Mutations in a nanobody against Methylobacterium TonB

The target is protein TonB from Methylobacterium: MSSRLLTHGTVLLGLLLVPWPAQARTGVTPAVRNWLSALVTRIDAVDRTDRRGETRGAAGTVVVRVAIAPDGSVRQAEIESSSGSPGLDRRALRAVRGASPFKPPPAELLAETGVADLSVPVQFGP

The starting nanobody, numbered sequentially along the chain, is: EVQLVESGGGVVQPGGSLRLSCVASRITEGLFWMAWYRQTPGNQRDWLATIYDSGKTFYADSVKGRFTVSRDNAKNTVYLQMNSLRPEDTALYYCRDWSGRYWGQGTLVTVSS

This is the structural model for those sequences.
Amino acid sequence: MSSRLLTHGTVLLGLLLVPWPAQARTGVTPAVRNWLSALVTRIDAVDRTDRRGETRGAAGTVVVRVAIAPDGSVRQAEIESSSGSPGLDRRALRAVRGASPFKPPPAELLAETGVADLSVPVQFGP
Amino acid sequence: EVQLVESGGGVVQPGGSLRLSCVASRITEGLFWMAWYRQTPGNQRDWLATIYDSGKTFYADSVKGRFTVSRDNAKNTVYLQMNSLRPEDTALYYCRDWSGRYWGQGTLVTVSS
Repeated sequence: MSSRLLTHGTVLLGLLLVPWPAQARTGVTPAVRNWLSALVTRIDAVDRTDRRGETRGAAGTVVVRVAIAPDGSVRQAEIESSSGSPGLDRRALRAVRGASPFKPPPAELLAETGVADLSVPVQFGP
Repeated sequence: EVQLVESGGGVVQPGGSLRLSCVASRITEGLFWMAWYRQTPGNQRDWLATIYDSGKTFYADSVKGRFTVSRDNAKNTVYLQMNSLRPEDTALYYCRDWSGRYWGQGTLVTVSS
């Protein structure tokens, strides 16, 4: 029950008068779950149509940090966790960027920063 | 809002086993994917394993065959069963949810000879 609200920020008073309930992030709502499923499916589909053959048959997982704008466009994509294979890492980035635009993110994913900011595991191989 | 708490770390000898837990709270609808990471001093956090709400799993090569991730969706809990532990598995272990926005304080695993 201890609240450690260490705030140094400037607070604009106009927003503090909103009468609706306190904003809460409740985890994965049905809308968020459906959007996440579509996101993963879209990335996989884009990767399957990519015939560049840069991968040496390596298997692995690449974790991509991605920022998705309200219109579904990819603003940033970067390797958060490498597979250990530069080729797989590049392939993961291509799949994520090539999947742009995604469906617009649900509003609850945009509430804190204005973008849906995610760490997406992109799996290759068996 | 989402709060992740890791537990189950401790000191074990090489070849030993530990089971880590990650409890997610402040969740009304459950989670989609959950992942385990570890960090040694002076290094970035390394991804170890991911589990989807379906139960589908993925592993880093360094732990494949030794570590098993599992989940109990009713408890919003993800587990990491670590077998055949080695001194190089000594690290601070973290779980992470699908958003990637929150890191807990982690749980320390020490494998000492």

All structures and changes in binding here are computational predictions, and none has been checked by measurement.

Mutant 1 carries p.Glu29Ser and p.Trp33Met in the nanobody's CDR1. Glu29 rests against target Val28, Thr29 and Pro30, while Trp33 contacts target Leu36, Val120 and Pro121 and hydrogen-bonds to the Ser119 backbone. The pair is predicted to be roughly binding-neutral. The pose shifts, and both new residues only graze the target. The contacts do not explain why these losses are tolerated, and the starting sequence remains the working design.

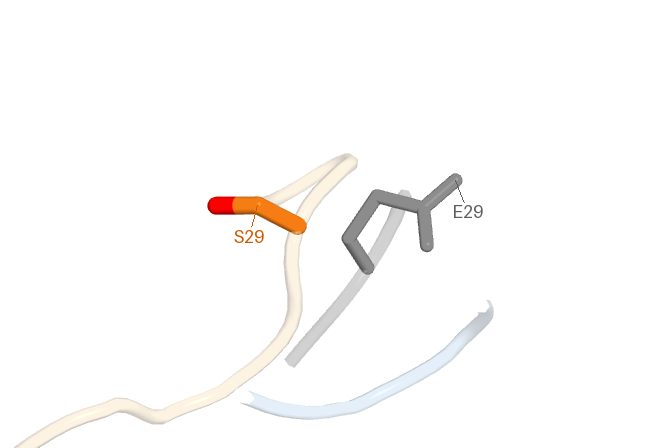
p.Glu29Ser with the old binder overlaid on the new pose and no target residue near enough to draw; close-ups show old side chains in gray, new ones in orange and target residues in blue. Dashes in these pictures mark polar contacts in a single prediction; a bond that most other predictions lack is treated as absent in the text.

Mutant 2 carries p.Glu29Asp, shortening the acid beside target Val28, Thr29 and Pro30. Introducing it is expected to leave binding about the same. Asp29 loses Pro30 but makes a hydrogen bond from its backbone to target Arg33, perhaps an even trade. It is not kept.

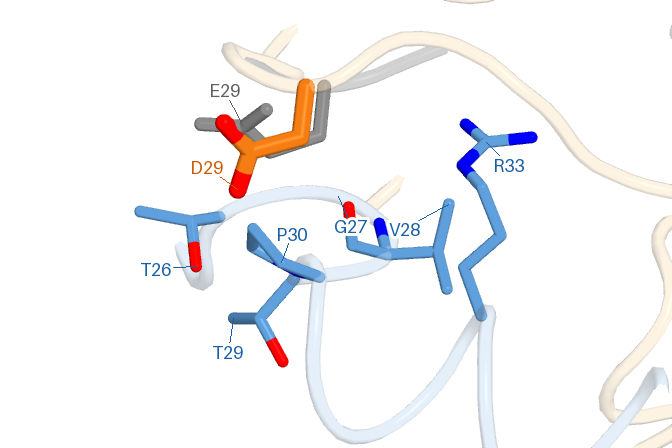
p.Glu29Asp near target Val28, Thr29, Pro30 and Arg33.

Mutant 3 combines p.Thr28Gln in CDR1 with p.Arg101Phe in CDR3. Thr28 hydrogen-bonds to the backbone of target Thr26, and Arg101 forms a salt bridge with target Glu112. Predicted binding strength is higher than for the working design. Gln28 barely reaches the target, Phe101 still lies against Glu112, and nanobody Phe58 gains contact with target Pro121. The lost polar bonds appear dispensable, though neither mutation can be credited alone. Both enter the working design.

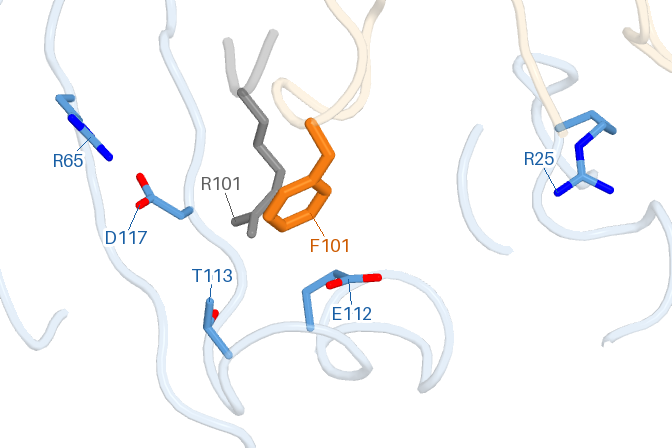
p.Arg101Phe near target Arg65, Glu112, Thr113 and Asp117.

Mutant 4 carries p.Tyr52Phe and p.Asp53Glu in CDR2 and p.Trp98Asp in CDR3. Tyr52 touches target Pro121, Asp53 pairs with target Arg33, and Trp98 covers target Val28, Val32, Leu36 and Leu109. With these mutations, predicted binding weakens sharply. No reliable pose emerges, so the cause cannot be assigned, and the set is dropped.

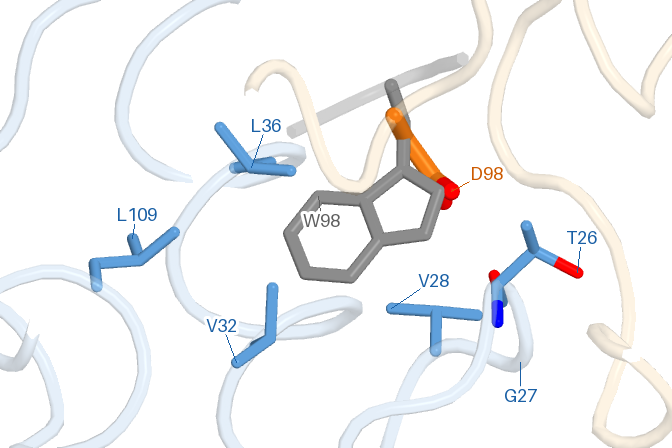
p.Trp98Asp, overlaid on the earlier pose, near target Val28, Val32, Leu36 and Leu109.

Mutant 5 carries p.Glu29Trp, p.Phe32Leu and p.Phe58His. Glu29 touches target Val28 and Thr29, Phe32 meets target Val28, Arg33 and Leu36, and Phe58 in CDR2 spans target Thr61, Pro121 and Gln123. This combination is predicted to worsen binding greatly and yields no dependable pose. Losing both phenyl rings may remove useful nonpolar contact, or the bulky tryptophan may not fit. None is kept.

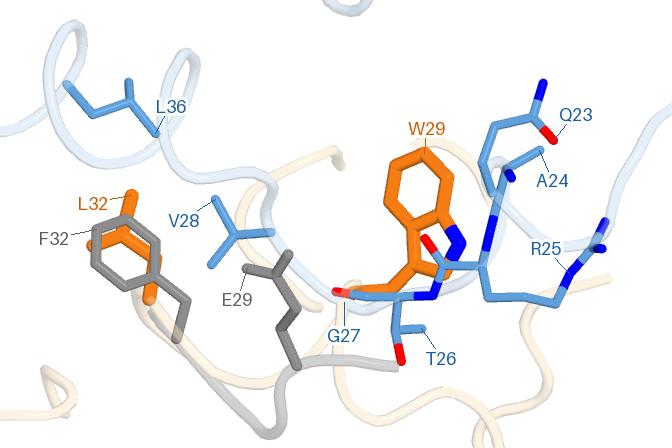
p.Phe32Leu and p.Glu29Trp, overlaid on the earlier pose, near target Thr26, Gly27, Val28 and Leu36.

Mutant 6 carries p.Tyr52Arg, p.Lys56Arg and p.Ser99Tyr. Tyr52 sits against target Pro121, while Lys56 and Ser99 only brush target Gln123 and Asp117, respectively. The mutant shows reduced binding in the prediction and is set aside. Tyr99 reaches target Val28 and Leu109 and Arg56 stays peripheral, but Arg52 hardly touches Pro121. Losing a ring against that proline is one plausible cost.

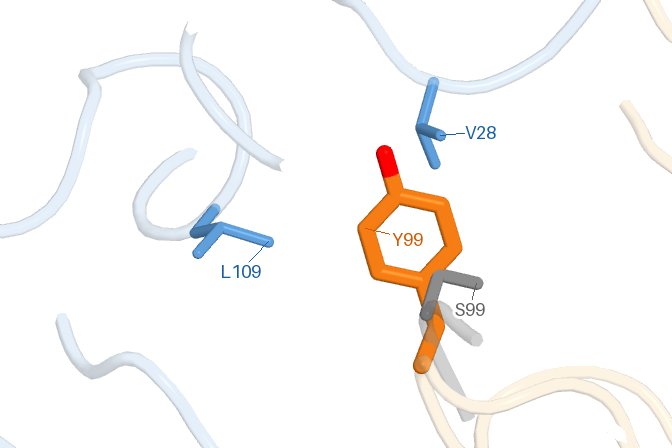
p.Ser99Tyr near target Val28 and Leu109.

Mutant 7 carries p.Tyr59Phe, at a CDR2 position that only grazes target Thr61. The mutation is predicted to be about neutral for binding. Phe59 is equally marginal, suggesting that the hydroxyl contributes little. The working design keeps tyrosine.

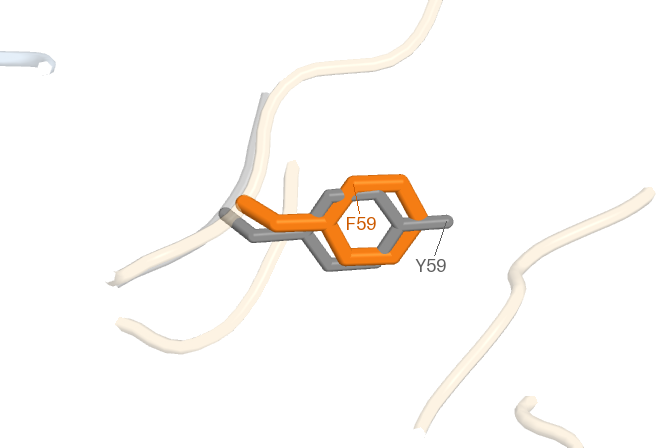
p.Tyr59Phe, with no target residue near enough to draw.

Mutant 8 joins p.Tyr52Phe and p.Asp53Glu with p.Gly100Arg in CDR3. Tyr52 contacts target Pro121, Asp53 bridges to target Arg33, and Gly100 has no stable partner. Introducing the three is expected to raise binding. Phe52 retains the proline contact, and Glu53 gives up the salt bridge. Arg100 forms salt bridges with target Glu80 and Asp117 and a hydrogen bond with Ser119, despite the like charge of target Arg65 nearby. This network is a likely source of the gain, although it is not tested alone. All three are carried forward.

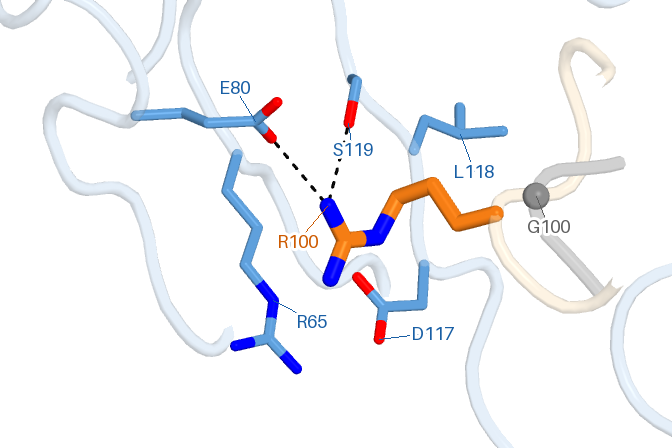
p.Gly100Arg near target Arg65, Glu80, Asp117, Leu118 and Ser119.

Mutant 9 carries p.Lys56Leu and p.Phe101Tyr. Lys56 skims target Gln123, and Phe101 lies against target Glu112 and Thr113. Predicted binding strength is far lower than for the working design. Leu56 has no steady partner, and nanobody Phe58 loses target Thr61, yet Tyr101 adds hydrogen bonds to target Thr113 and the Val115 backbone. These contacts do not account for so large a drop. Neither mutation is kept.

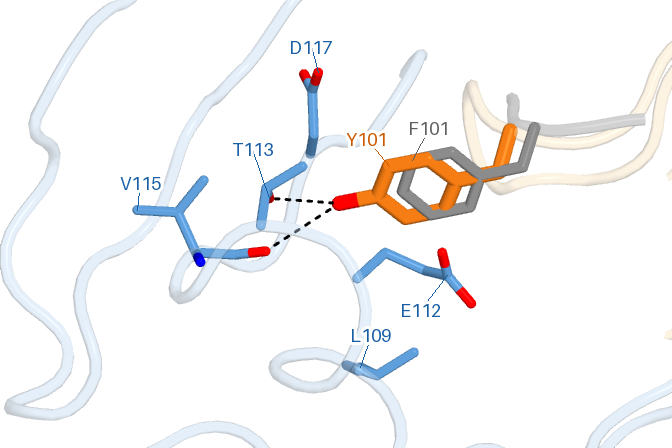
p.Phe101Tyr near target Glu112, Thr113, Val115 and Asp117.

Mutant 10 carries p.Ser99Asp and p.Arg100Glu. Ser99 is at the edge of target Asp117, and Arg100 pairs with both that residue and target Glu80. With these mutations, modelled binding weakens severely, and no credible pose is found. Two new acids facing the target's carboxylates probably replace attraction with repulsion. Both are discarded.

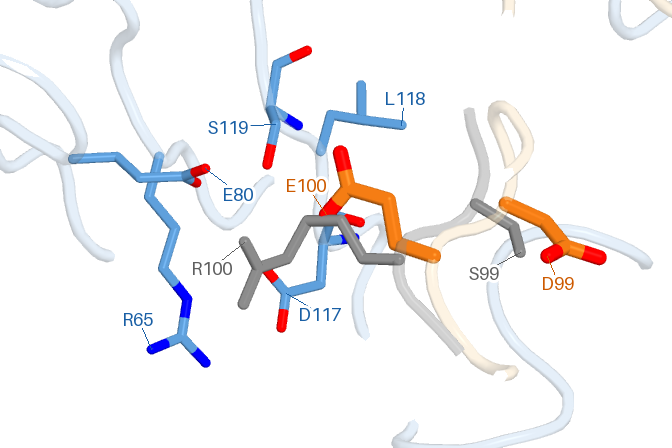
p.Arg100Glu and p.Ser99Asp, overlaid on the earlier pose, near target Arg65, Glu80, Asp117 and Ser119.

Mutant 11 carries p.Phe58His alone, replacing the ring that spans target Thr61, Pro121 and Gln123. It is predicted to worsen binding greatly and is not kept. His58 hydrogen-bonds to Gln123 but loses the other partners. A smaller, polar ring seems a poor substitute for broad nonpolar contact here, which may also bear on mutant 5.

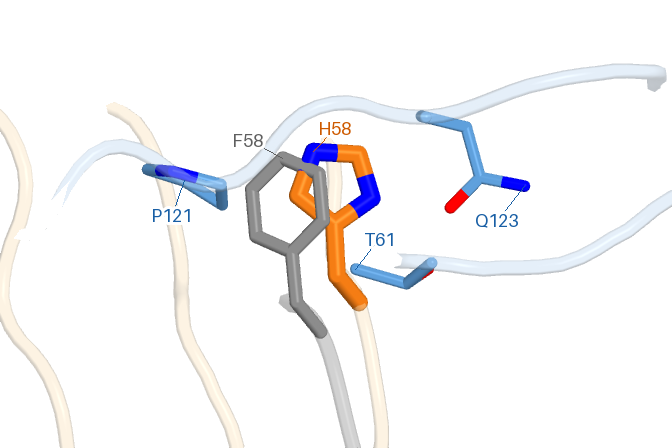
p.Phe58His near target Thr61, Pro121 and Gln123.

Mutant 12 carries p.Trp98Asp alone, removing the indole from target Val28, Val32, Leu36 and Leu109. It shows improved binding in the prediction and becomes the working design. The pose shifts, and Asp98 makes a backbone-to-backbone hydrogen bond with target Ser119. Nanobody Glu29 bonds similarly with target Val28, Phe32 reaches target Val32, and Arg100 is no longer close to the charge of target Arg65. Removing bulk may let the loops settle closer. The contrast with mutant 4, which lacks Arg100, suggests that the effect depends on the surrounding sequence.

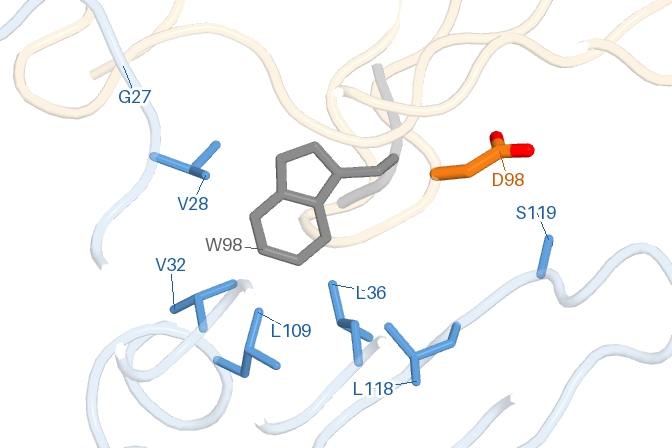
p.Trp98Asp near target Val28, Val32, Leu36, Leu109 and Ser119.

Mutant 13 carries p.Trp33Arg, where the tryptophan lies against target Leu36, Val40 and Val120. The mutation is a large predicted loss for binding, with no trustworthy pose. A charged side chain is probably costly to bury among these aliphatic residues. Tryptophan stays.

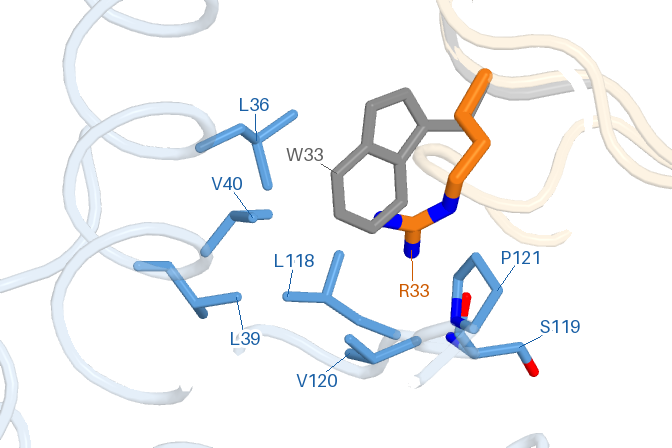
p.Trp33Arg, overlaid on the earlier pose, near target Leu36, Val40 and Val120.

Mutant 14 pairs p.Glu29His with p.Thr50Leu in CDR2. Glu29 bonds through its backbone to target Val28, and Thr50 touches target Pro121. Introducing the pair is expected to lower binding substantially. The nanobody docks differently, with His29 at target Thr61, Val63 and Ser81 and Leu50 away from the proline. Either mutation could disrupt the earlier fit, and both are dropped.

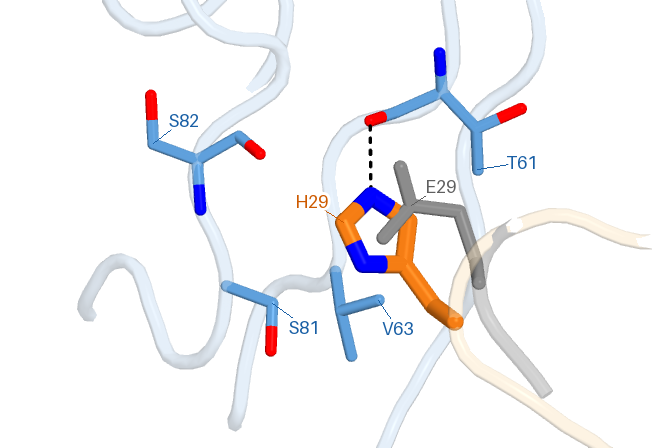
p.Glu29His, with the old binder overlaid on the new pose, near target Thr61, Val63 and Ser81.

Mutant 15 carries p.Ser99Thr, where the serine only brushes target Leu109, Asp117 and Leu118. Predicted binding strength is higher than for the working design. Thr99 nestles against target Leu36 and Leu118, so its extra methyl probably fills a small nonpolar space. Nanobody Tyr37 and Tyr102 lose hydrogen bonds to target Glu80 and Glu112, apparently at an acceptable cost. The mutation is carried forward.

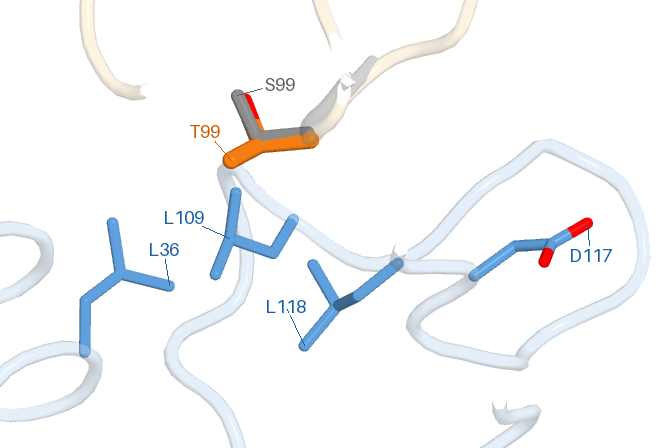
p.Ser99Thr near target Leu36, Leu109, Asp117 and Leu118.

Mutant 16 carries p.Trp33Phe, replacing the indole that contacts target Leu36, Val40, Ser119 and Val120. With it, predicted binding weakens. Phe33 holds Leu36 and Val120 but loses the others, and nanobody Thr99 parts from target Leu118. The smaller ring may underfill the site in this pose, although methionine is tolerated in the earlier setting of mutant 1. Tryptophan is retained.

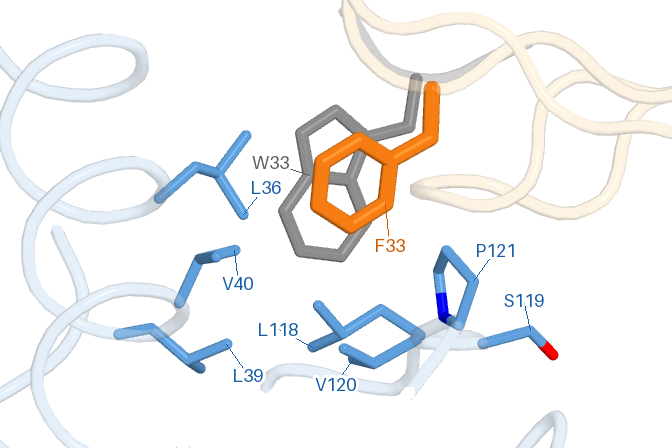
p.Trp33Phe near target Leu36, Val40, Ser119 and Val120.

Mutant 17 carries p.Asp98Ser, where the aspartate touches target Ser119 and bonds to it backbone to backbone. It is predicted to leave binding largely alone and is not adopted. Ser98 preserves that bond, suggesting that small size and backbone placement matter more here than charge.

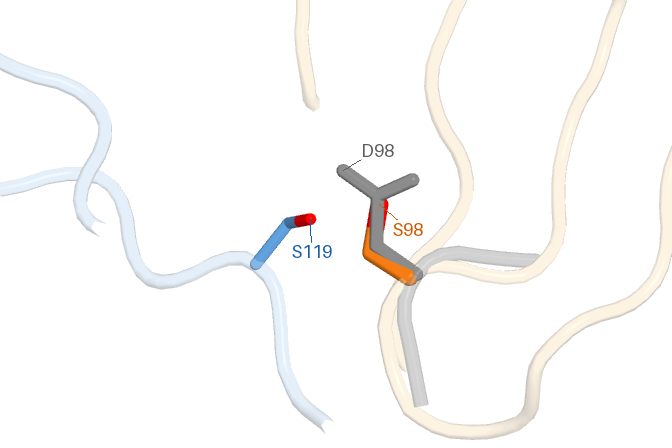
p.Asp98Ser near target Ser119.

The best design overall is mutant 15, carrying p.Thr28Gln, p.Tyr52Phe, p.Asp53Glu, p.Trp98Asp, p.Ser99Thr, p.Gly100Arg and p.Arg101Phe. It has a confidently modelled interface and is predicted to bind far better than the start: EVQLVESGGGVVQPGGSLRLSCVASRIQEGLFWMAWYRQTPGNQRDWLATIFESGKTFYADSVKGRFTVSRDNAKNTVYLQMNSLRPEDTALYYCRDDTRFYWGQGTLVTVSS

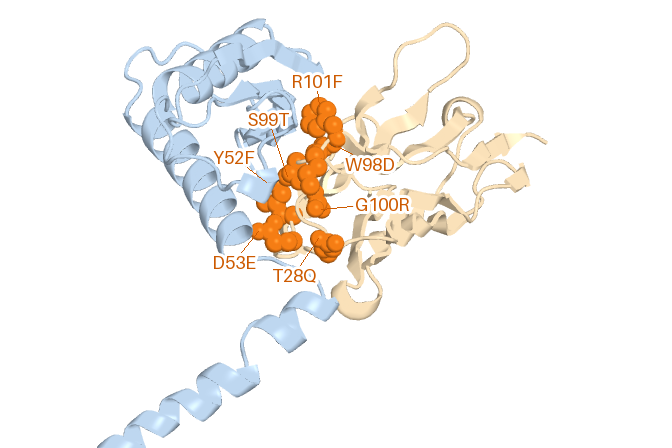
The final complex, with the target pale blue, the nanobody pale orange and side chains that differ from the start as orange spheres.

The predictions favor nonpolar cover for the target's helix at Val32, Leu36 and Val40 and its strand from Leu118 to Gln123. The nanobody supplies this with Phe32, a large ring at Trp33, a compact methyl-bearing Thr99, and Thr50, Phe52 and Phe58 around target Pro121. Framework Trp47, never varied, covers target Thr61, Val63 and Ser81.

They also favor a small residue at nanobody position 98 in the final setting, with its backbone bonded to target Ser119, while the backbones of nanobody Glu29 and Gly30 bond to the target's Gly27 and Val28 loop. Nanobody Arg96 pairs with target Glu80. Arg100 arrives with a predicted gain, but it is not among the main final contacts, and Phe101 lies against target Arg65 and Asp117 to Ser119.

The predictions disfavor arginine or a smaller ring at nanobody position 33, histidine at 58, and acids at 99 and 100 together. An added hydrogen bond is no sure gain on this target, particularly when it costs nonpolar contact.